Student: Which surface does this 91-residue minibinder cover on its target, a glutaredoxin from Mycobacteriaceae?

Target: MITAMLYMQPGCIESVSAAAVLAEHRVPFLTQDVRTSEDAAVEVVDWYRTDRPDDVPATPVVVLLGGEVCFGAMQLHAHLSGLGEMTEAVAA

Starting binder: NKNFSKKEIQLLALKIMEDDLKEFLKSGKSPYEFFKEKKEEIIKYVKEHPEYKDMSEESLKKLLKQARTYLRFAKKPGMLEEIMEEVKRRQ

Tutor: It covers the target's N-terminus and the strand that follows, the turn around Leu65, and a helix bearing Asp46, Thr50 and Asp51. The binder's third helix supplies most of the contacts. Every structure and outcome here is computed, not measured.

Student: Taking the starting binder as the parent, is binding lower or higher after Glu86→Asn?

Tutor: Neither; it is predicted to be essentially the same. Position 86, in the binder's fourth helix, rests against target Met1 with either side chain, so the negative charge seems dispensable.

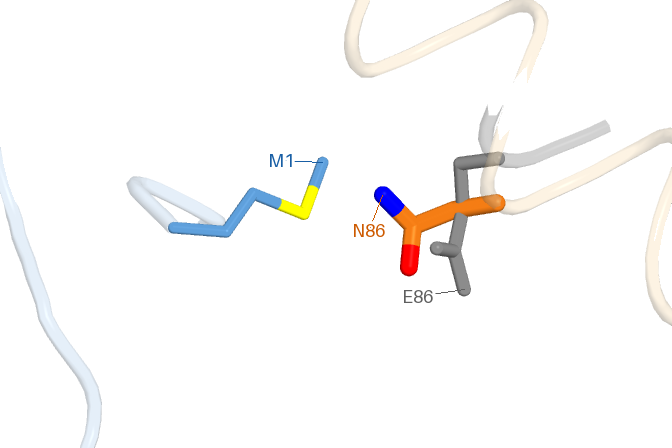
Glu86→Asn beside target Met1, with the old side chain gray, the new one orange and target residues blue. Here and below, any dashes link polar atoms that lie close in one sampled model; some don't hold up in repeat predictions, and the text doesn't count them.

Student: How would you describe the impact of Tyr70→Lys + Phe73→Leu?

Tutor: Negative, by the prediction. Both sit in the third helix, where Tyr70 lies against target Leu65 and Phe73 covers target Thr3, Ala4, Met5 and Leu65. The variant has no reliable pose. Losing two rings from a largely nonpolar patch may be the cause, but the edits' effects cannot be separated.

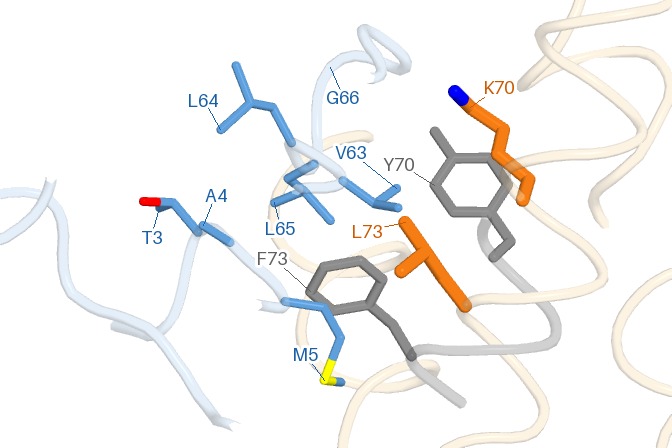
Tyr70→Lys + Phe73→Leu, with target Thr3 to Met5 and Val63 to Gly66.

Student: Is Glu86→Arg an upgrade or a downgrade from the parent?

Tutor: It is predicted to be a lateral move. Arginine touches target Met1 as glutamate does, so even reversing the charge matters little here.

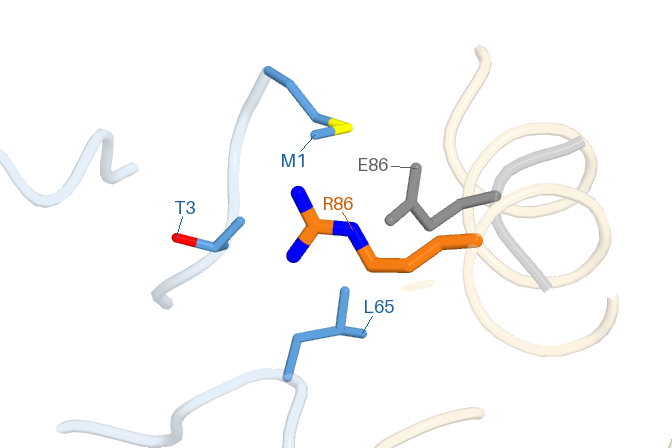
Glu86→Arg, with target Met1, Thr3 and Leu65.

Student: How does Lys76→Arg + Glu86→Ile change binding?

Tutor: It leaves predicted binding as is. Arg76, in the loop after the third helix, keeps lysine's positive charge and its contact with target Leu30. Ile86 still meets target Met1, with no evident reward for being hydrophobic.

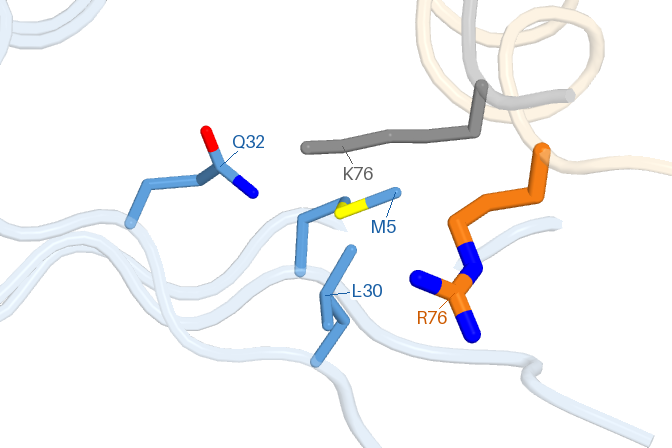
Lys76→Arg, with target Met5, Leu30 and Gln32.

Student: What does Phe73→Tyr do to binding strength?

Tutor: Predicted strength is sacrificed, and the parent stays. Phenylalanine fits against target Thr3 to Met5 and Leu65, while the tyrosine variant cannot be placed with confidence. A buried hydroxyl needs hydrogen-bond partners, but without a pose we cannot tell whether that is the trouble in this parent.

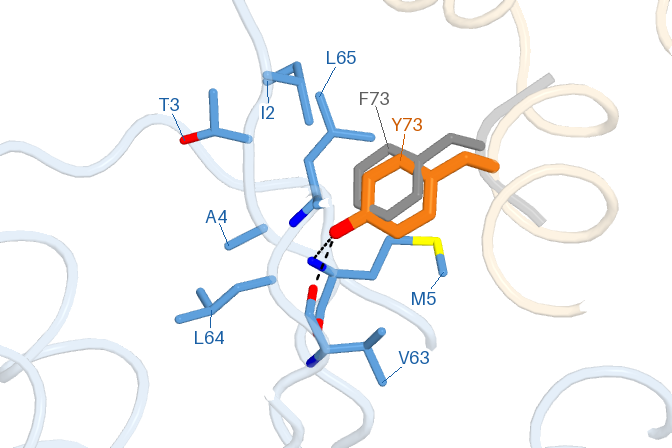
Phe73→Tyr, with target Ile2 to Met5 and Val63 to Leu65.

Student: What do you predict for complex formation with Arg72→Tyr?

Tutor: It is predicted to be strongly favoured, and this variant becomes the parent. Arg72, in the third helix, only grazes target Met5, Tyr7 and Glu43. Tyrosine settles against target Glu43 and Trp47, and binder Tyr32 gains a contact with target Arg49. A rigid ring probably covers the tryptophan better than a flexible, charged chain can.

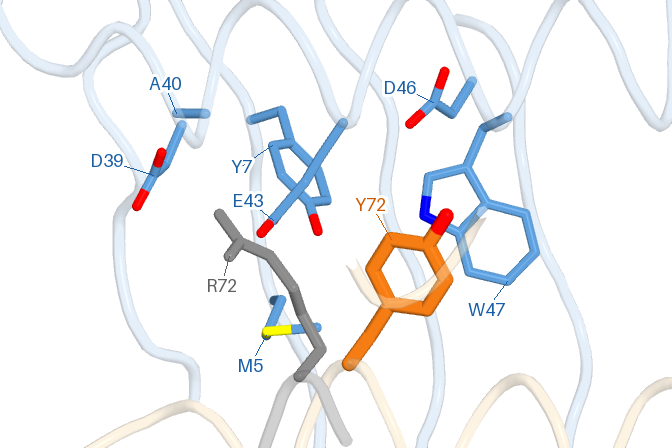
Arg72→Tyr, with target residues including Met5, Tyr7, Glu43 and Trp47.

Student: Is binding lower or higher after Phe73→Pro?

Tutor: Much lower, in the prediction. In this parent, Phe73 spans target Thr3 to Met5 and Val63 to Leu65; with proline, no dependable pose emerges. Proline removes the ring and lacks the backbone NH that a helix uses, so both packing and helix shape probably suffer.

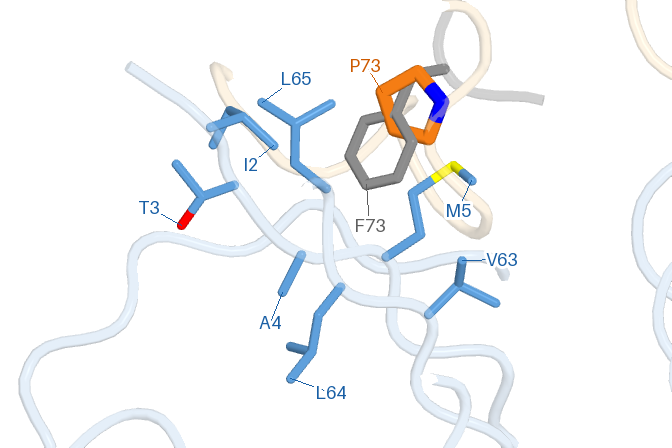
Phe73→Pro laid onto the parent's pose, with target Ile2 to Met5 and Val63 to Leu65.

Student: What is the impact of Glu86→Asp?

Tutor: Most likely negligible for predicted binding. The shorter acid still reaches target Met1. Binder Lys65 loses contact with target Val69, at no apparent cost.

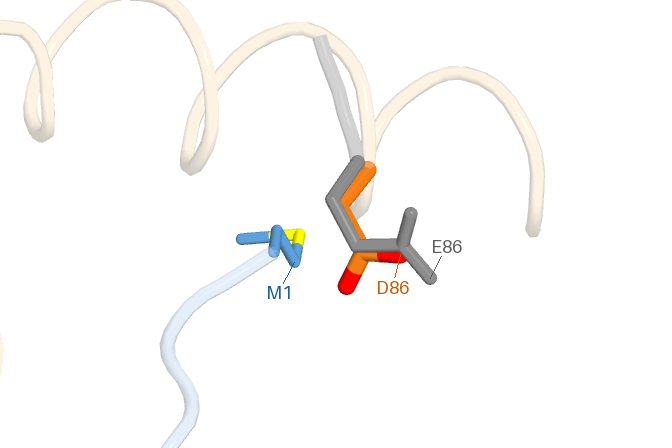
Glu86→Asp beside target Met1.

Student: Where does Lys6→Trp stand against the parent?

Tutor: Essentially level, by the prediction. Lys6, in the first helix, lies against target Gly66, which tryptophan only brushes, so the large ring finds little to cover. Binder Lys65 loses its salt bridge to target Asp51 and its contact with target Val69, and binder Arg68 stops packing against target Thr50. The contacts don't explain why these losses cost so little.

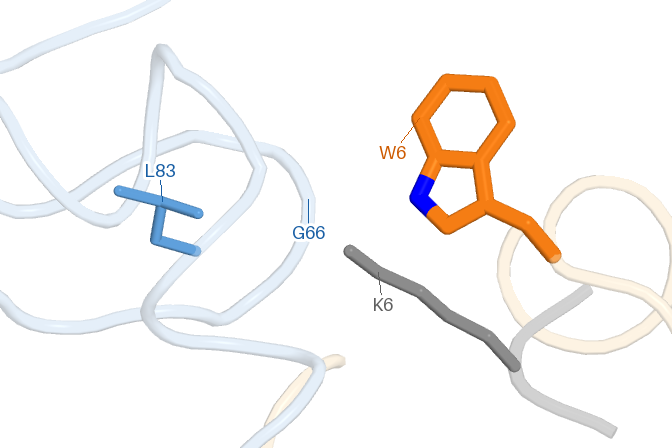
Lys6→Trp, with target Gly66 and Leu83.

Student: How does Phe73→Tyr + Glu82→Gln change binding?

Tutor: It boosts predicted binding, and both edits pass into the new parent. Tyr73 keeps much of phenylalanine's packing and adds hydrogen bonds to the target backbone at Thr3, Ala4, Met5, Val63 and Leu65, though probably not all at once. In the fourth helix, Glu82 rests on target Met1, whereas Gln82 only skims Met1 and Ile2. Binder Lys65 loses its links to target Asp51 and Val69.

Student: How does that square with Phe73→Tyr on its own?

Tutor: That variant has Arg72 and Glu82. Perhaps Tyr72 seats the helix so that the neighbouring hydroxyl finds partners, or perhaps Gln82 helps. No variant separates these possibilities, so the gain belongs to the pair in this parent.

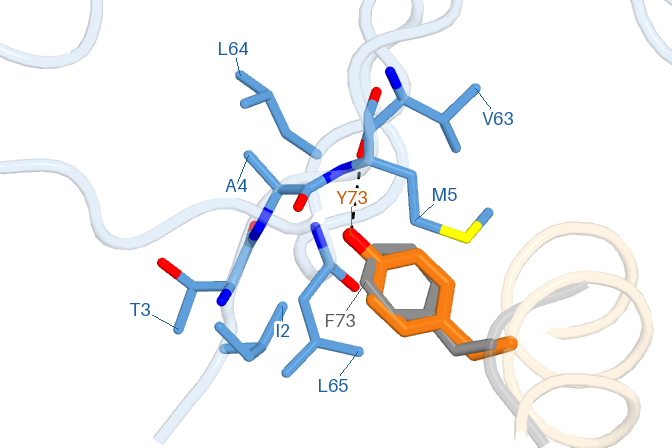
Phe73→Tyr, with target Ile2 to Met5 and Val63 to Leu65.

Student: What does Gln66→Leu do to binding strength?

Tutor: Predicted strength is preserved, and the parent keeps glutamine. Binder Gln66, in the third helix, hydrogen-bonds to the backbone of target Leu65 and lies against target Gly66. Leucine keeps only the packing, and binder Thr69 loses touch with target Gly67. The hydrogen bond appears optional when a similarly sized side chain fills the space.

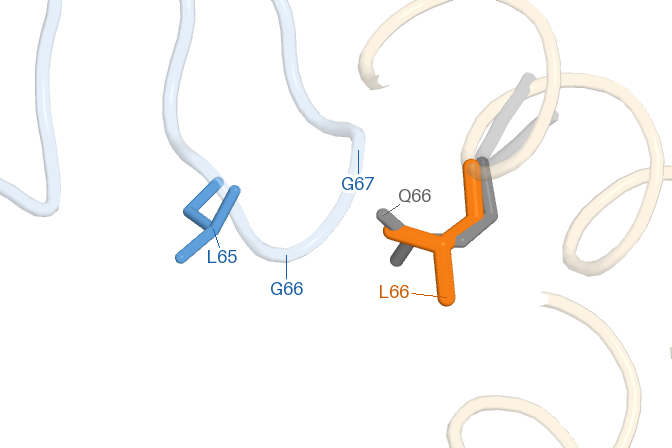
Gln66→Leu, with target Leu65, Gly66 and Gly67.

Student: What is the outlook for complex formation with Arg89→Lys?

Tutor: It is predicted to be unaffected. Neither side chain, late in the fourth helix, makes lasting contact with the target. Binder Tyr32 loses a hydrogen bond to target Arg49 without a noticeable penalty.

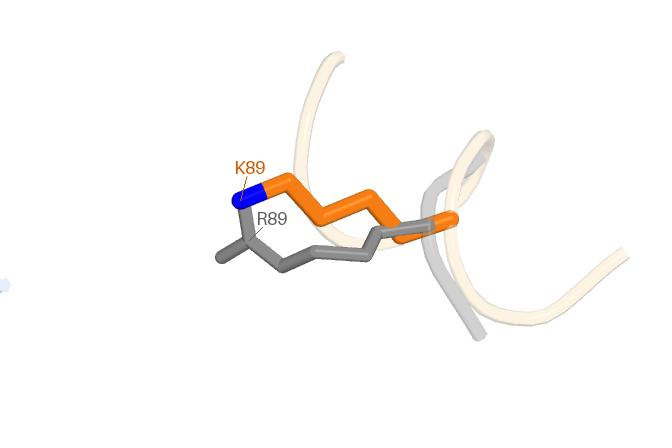
Arg89→Lys, with no target residue close enough to be drawn.

Student: Is binding lower or higher after Gln66→Ser?

Tutor: Lower, as modelled. Serine hardly reaches target Leu65, Gly66 and Gly67, giving up both glutamine's hydrogen bond and its packing. Binder Tyr73 trades contact with target Leu64 for Thr3, binder Ile83 leaves target Leu65, and binder Tyr32 loses its bond to target Arg49. Since leucine is tolerated, size seems to matter more here than polarity.

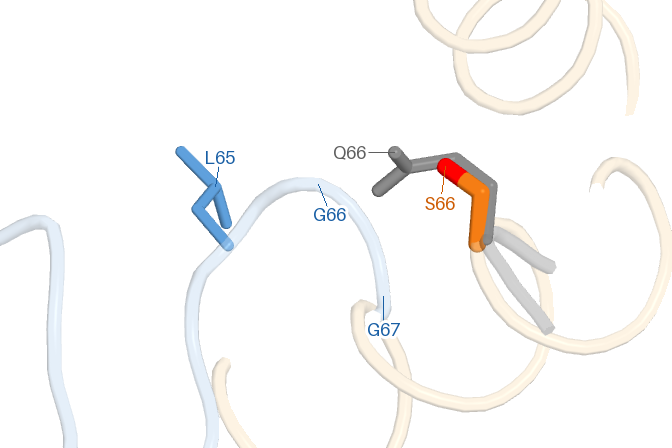
Gln66→Ser, with target Leu65, Gly66 and Gly67.

Student: How would you describe the impact of Tyr73→His?

Tutor: Strongly negative for predicted binding. Histidine still fits against the same patch and bonds to the backbone of target Val63 and Leu65, but tyrosine's bonds to target Thr3, Ala4 and Met5 vanish. The smaller, more polar ring probably cannot bridge both stretches as well. Among other shifts, binder Thr69 leaves target Leu65, and the salt bridge to target Asp51 passes from binder Arg68 to Lys65.

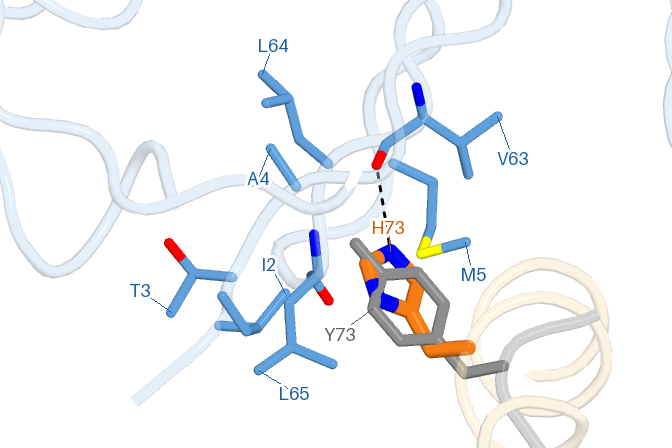
Tyr73→His, with target Ile2 to Met5 and Val63 to Leu65.

Student: Is Lys75→Met an upgrade or a downgrade?

Tutor: A large predicted downgrade. Lys75, at the end of the third helix, forms salt bridges with target Asp39 and Glu43. Methionine is similarly long but neutral, and makes only faint contact with Glu43, which suggests that the charge is what counts. New bonds from binder Lys65 to target Asp51 and binder Arg68 to target Thr50 do not compensate.

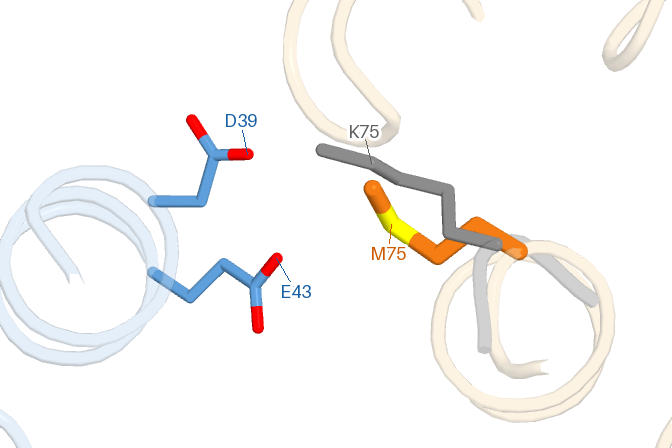
Lys75→Met, with target Asp39 and Glu43.

Student: How does Lys76→Tyr change binding?

Tutor: It erodes predicted binding. In this parent, Lys76 lies along target Met5, Leu30 and Gln32, hydrogen-bonds to Gln32 and forms a salt bridge with target Glu43. Tyrosine keeps all of that except the salt bridge. Contacts also shift around binder Tyr32, Lys65 and Arg68, but the lost charge is the likeliest cause, and it fits the tolerance for arginine in the earlier paired edit.

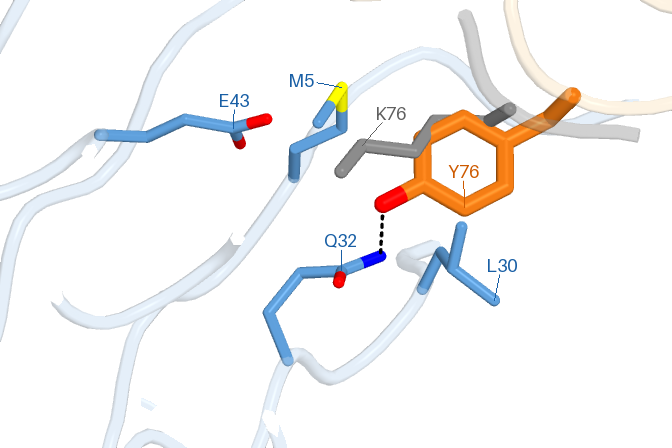
Lys76→Tyr, with target Met5, Leu30, Gln32 and Glu43.

Student: What does Thr69→Ile do to binding strength?

Tutor: Predicted strength improves, and the edit is kept. Thr69, in the third helix, touches target Leu65 and Gly67. Isoleucine has the same branched shape, with a larger hydrocarbon group in place of the hydroxyl, and reaches target Trp47, Val63, Gly67 and Val69. It probably fills this hydrophobic hollow better. Binder Gln10 gains a bond to the backbone of target Gly66, binder Tyr32 meets target Thr50, and binder Lys65 replaces Arg68 at target Asp51, while binder Ile83 leaves target Leu65.

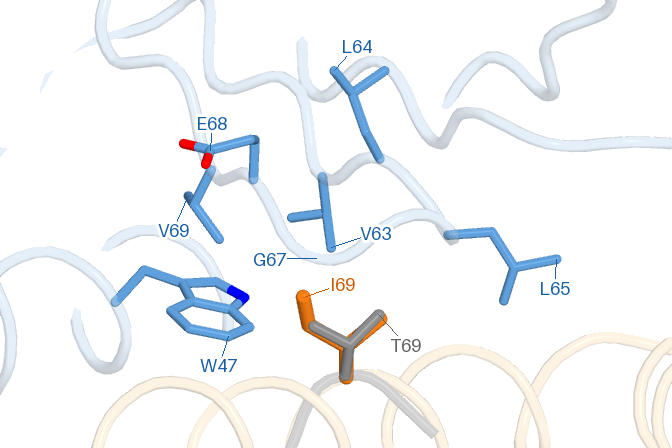
Thr69→Ile, with target residues including Trp47, Val63, Gly67 and Val69.

Student: Which design is best overall?

Tutor: The one carrying Thr69→Ile + Arg72→Tyr + Phe73→Tyr + Glu82→Gln. It is predicted to bind far better than the starting binder, with a confidently modelled interface.

Final binder: NKNFSKKEIQLLALKIMEDDLKEFLKSGKSPYEFFKEKKEEIIKYVKEHPEYKDMSEESLKKLLKQARIYLYYAKKPGMLEQIMEEVKRRQ

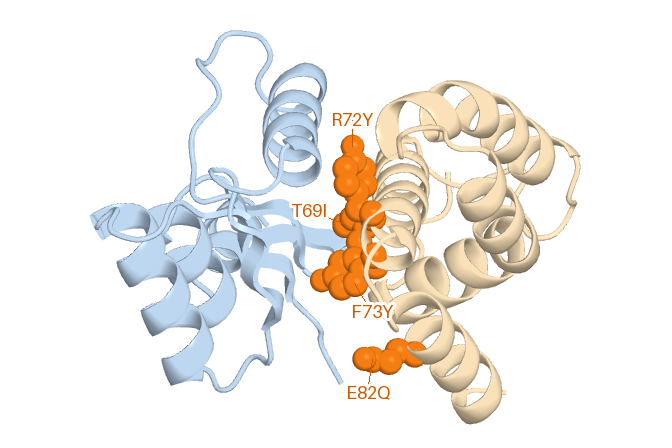
The final complex, with the target pale blue, the binder pale orange and side chains that differ from the start as orange spheres.

Student: So what does this target want from a binder?

Tutor: The predictions favor a third helix with a hydrophobic and aromatic face: isoleucine at 69 among target Trp47, Val63 and Val69, tyrosine at 72 against Trp47, and a large ring at 73 between the target's N-terminal strand and Leu65. Tyrosine there is favored in the company of Tyr72 and Gln82, but not in the starting binder.

They also favor positive charges at binder 75 and 76, facing the acidic patch of target Asp39 and Glu43, and a side chain as large as glutamine or leucine at binder 66. Binder 86 accepts varied chemistry, and the edits tried at 6 and 89 change little. The predictions argue against proline or histidine at 73, replacing the rings at 70 and 73 together, shrinking 66 to serine, and removing either positive charge at 75 or 76.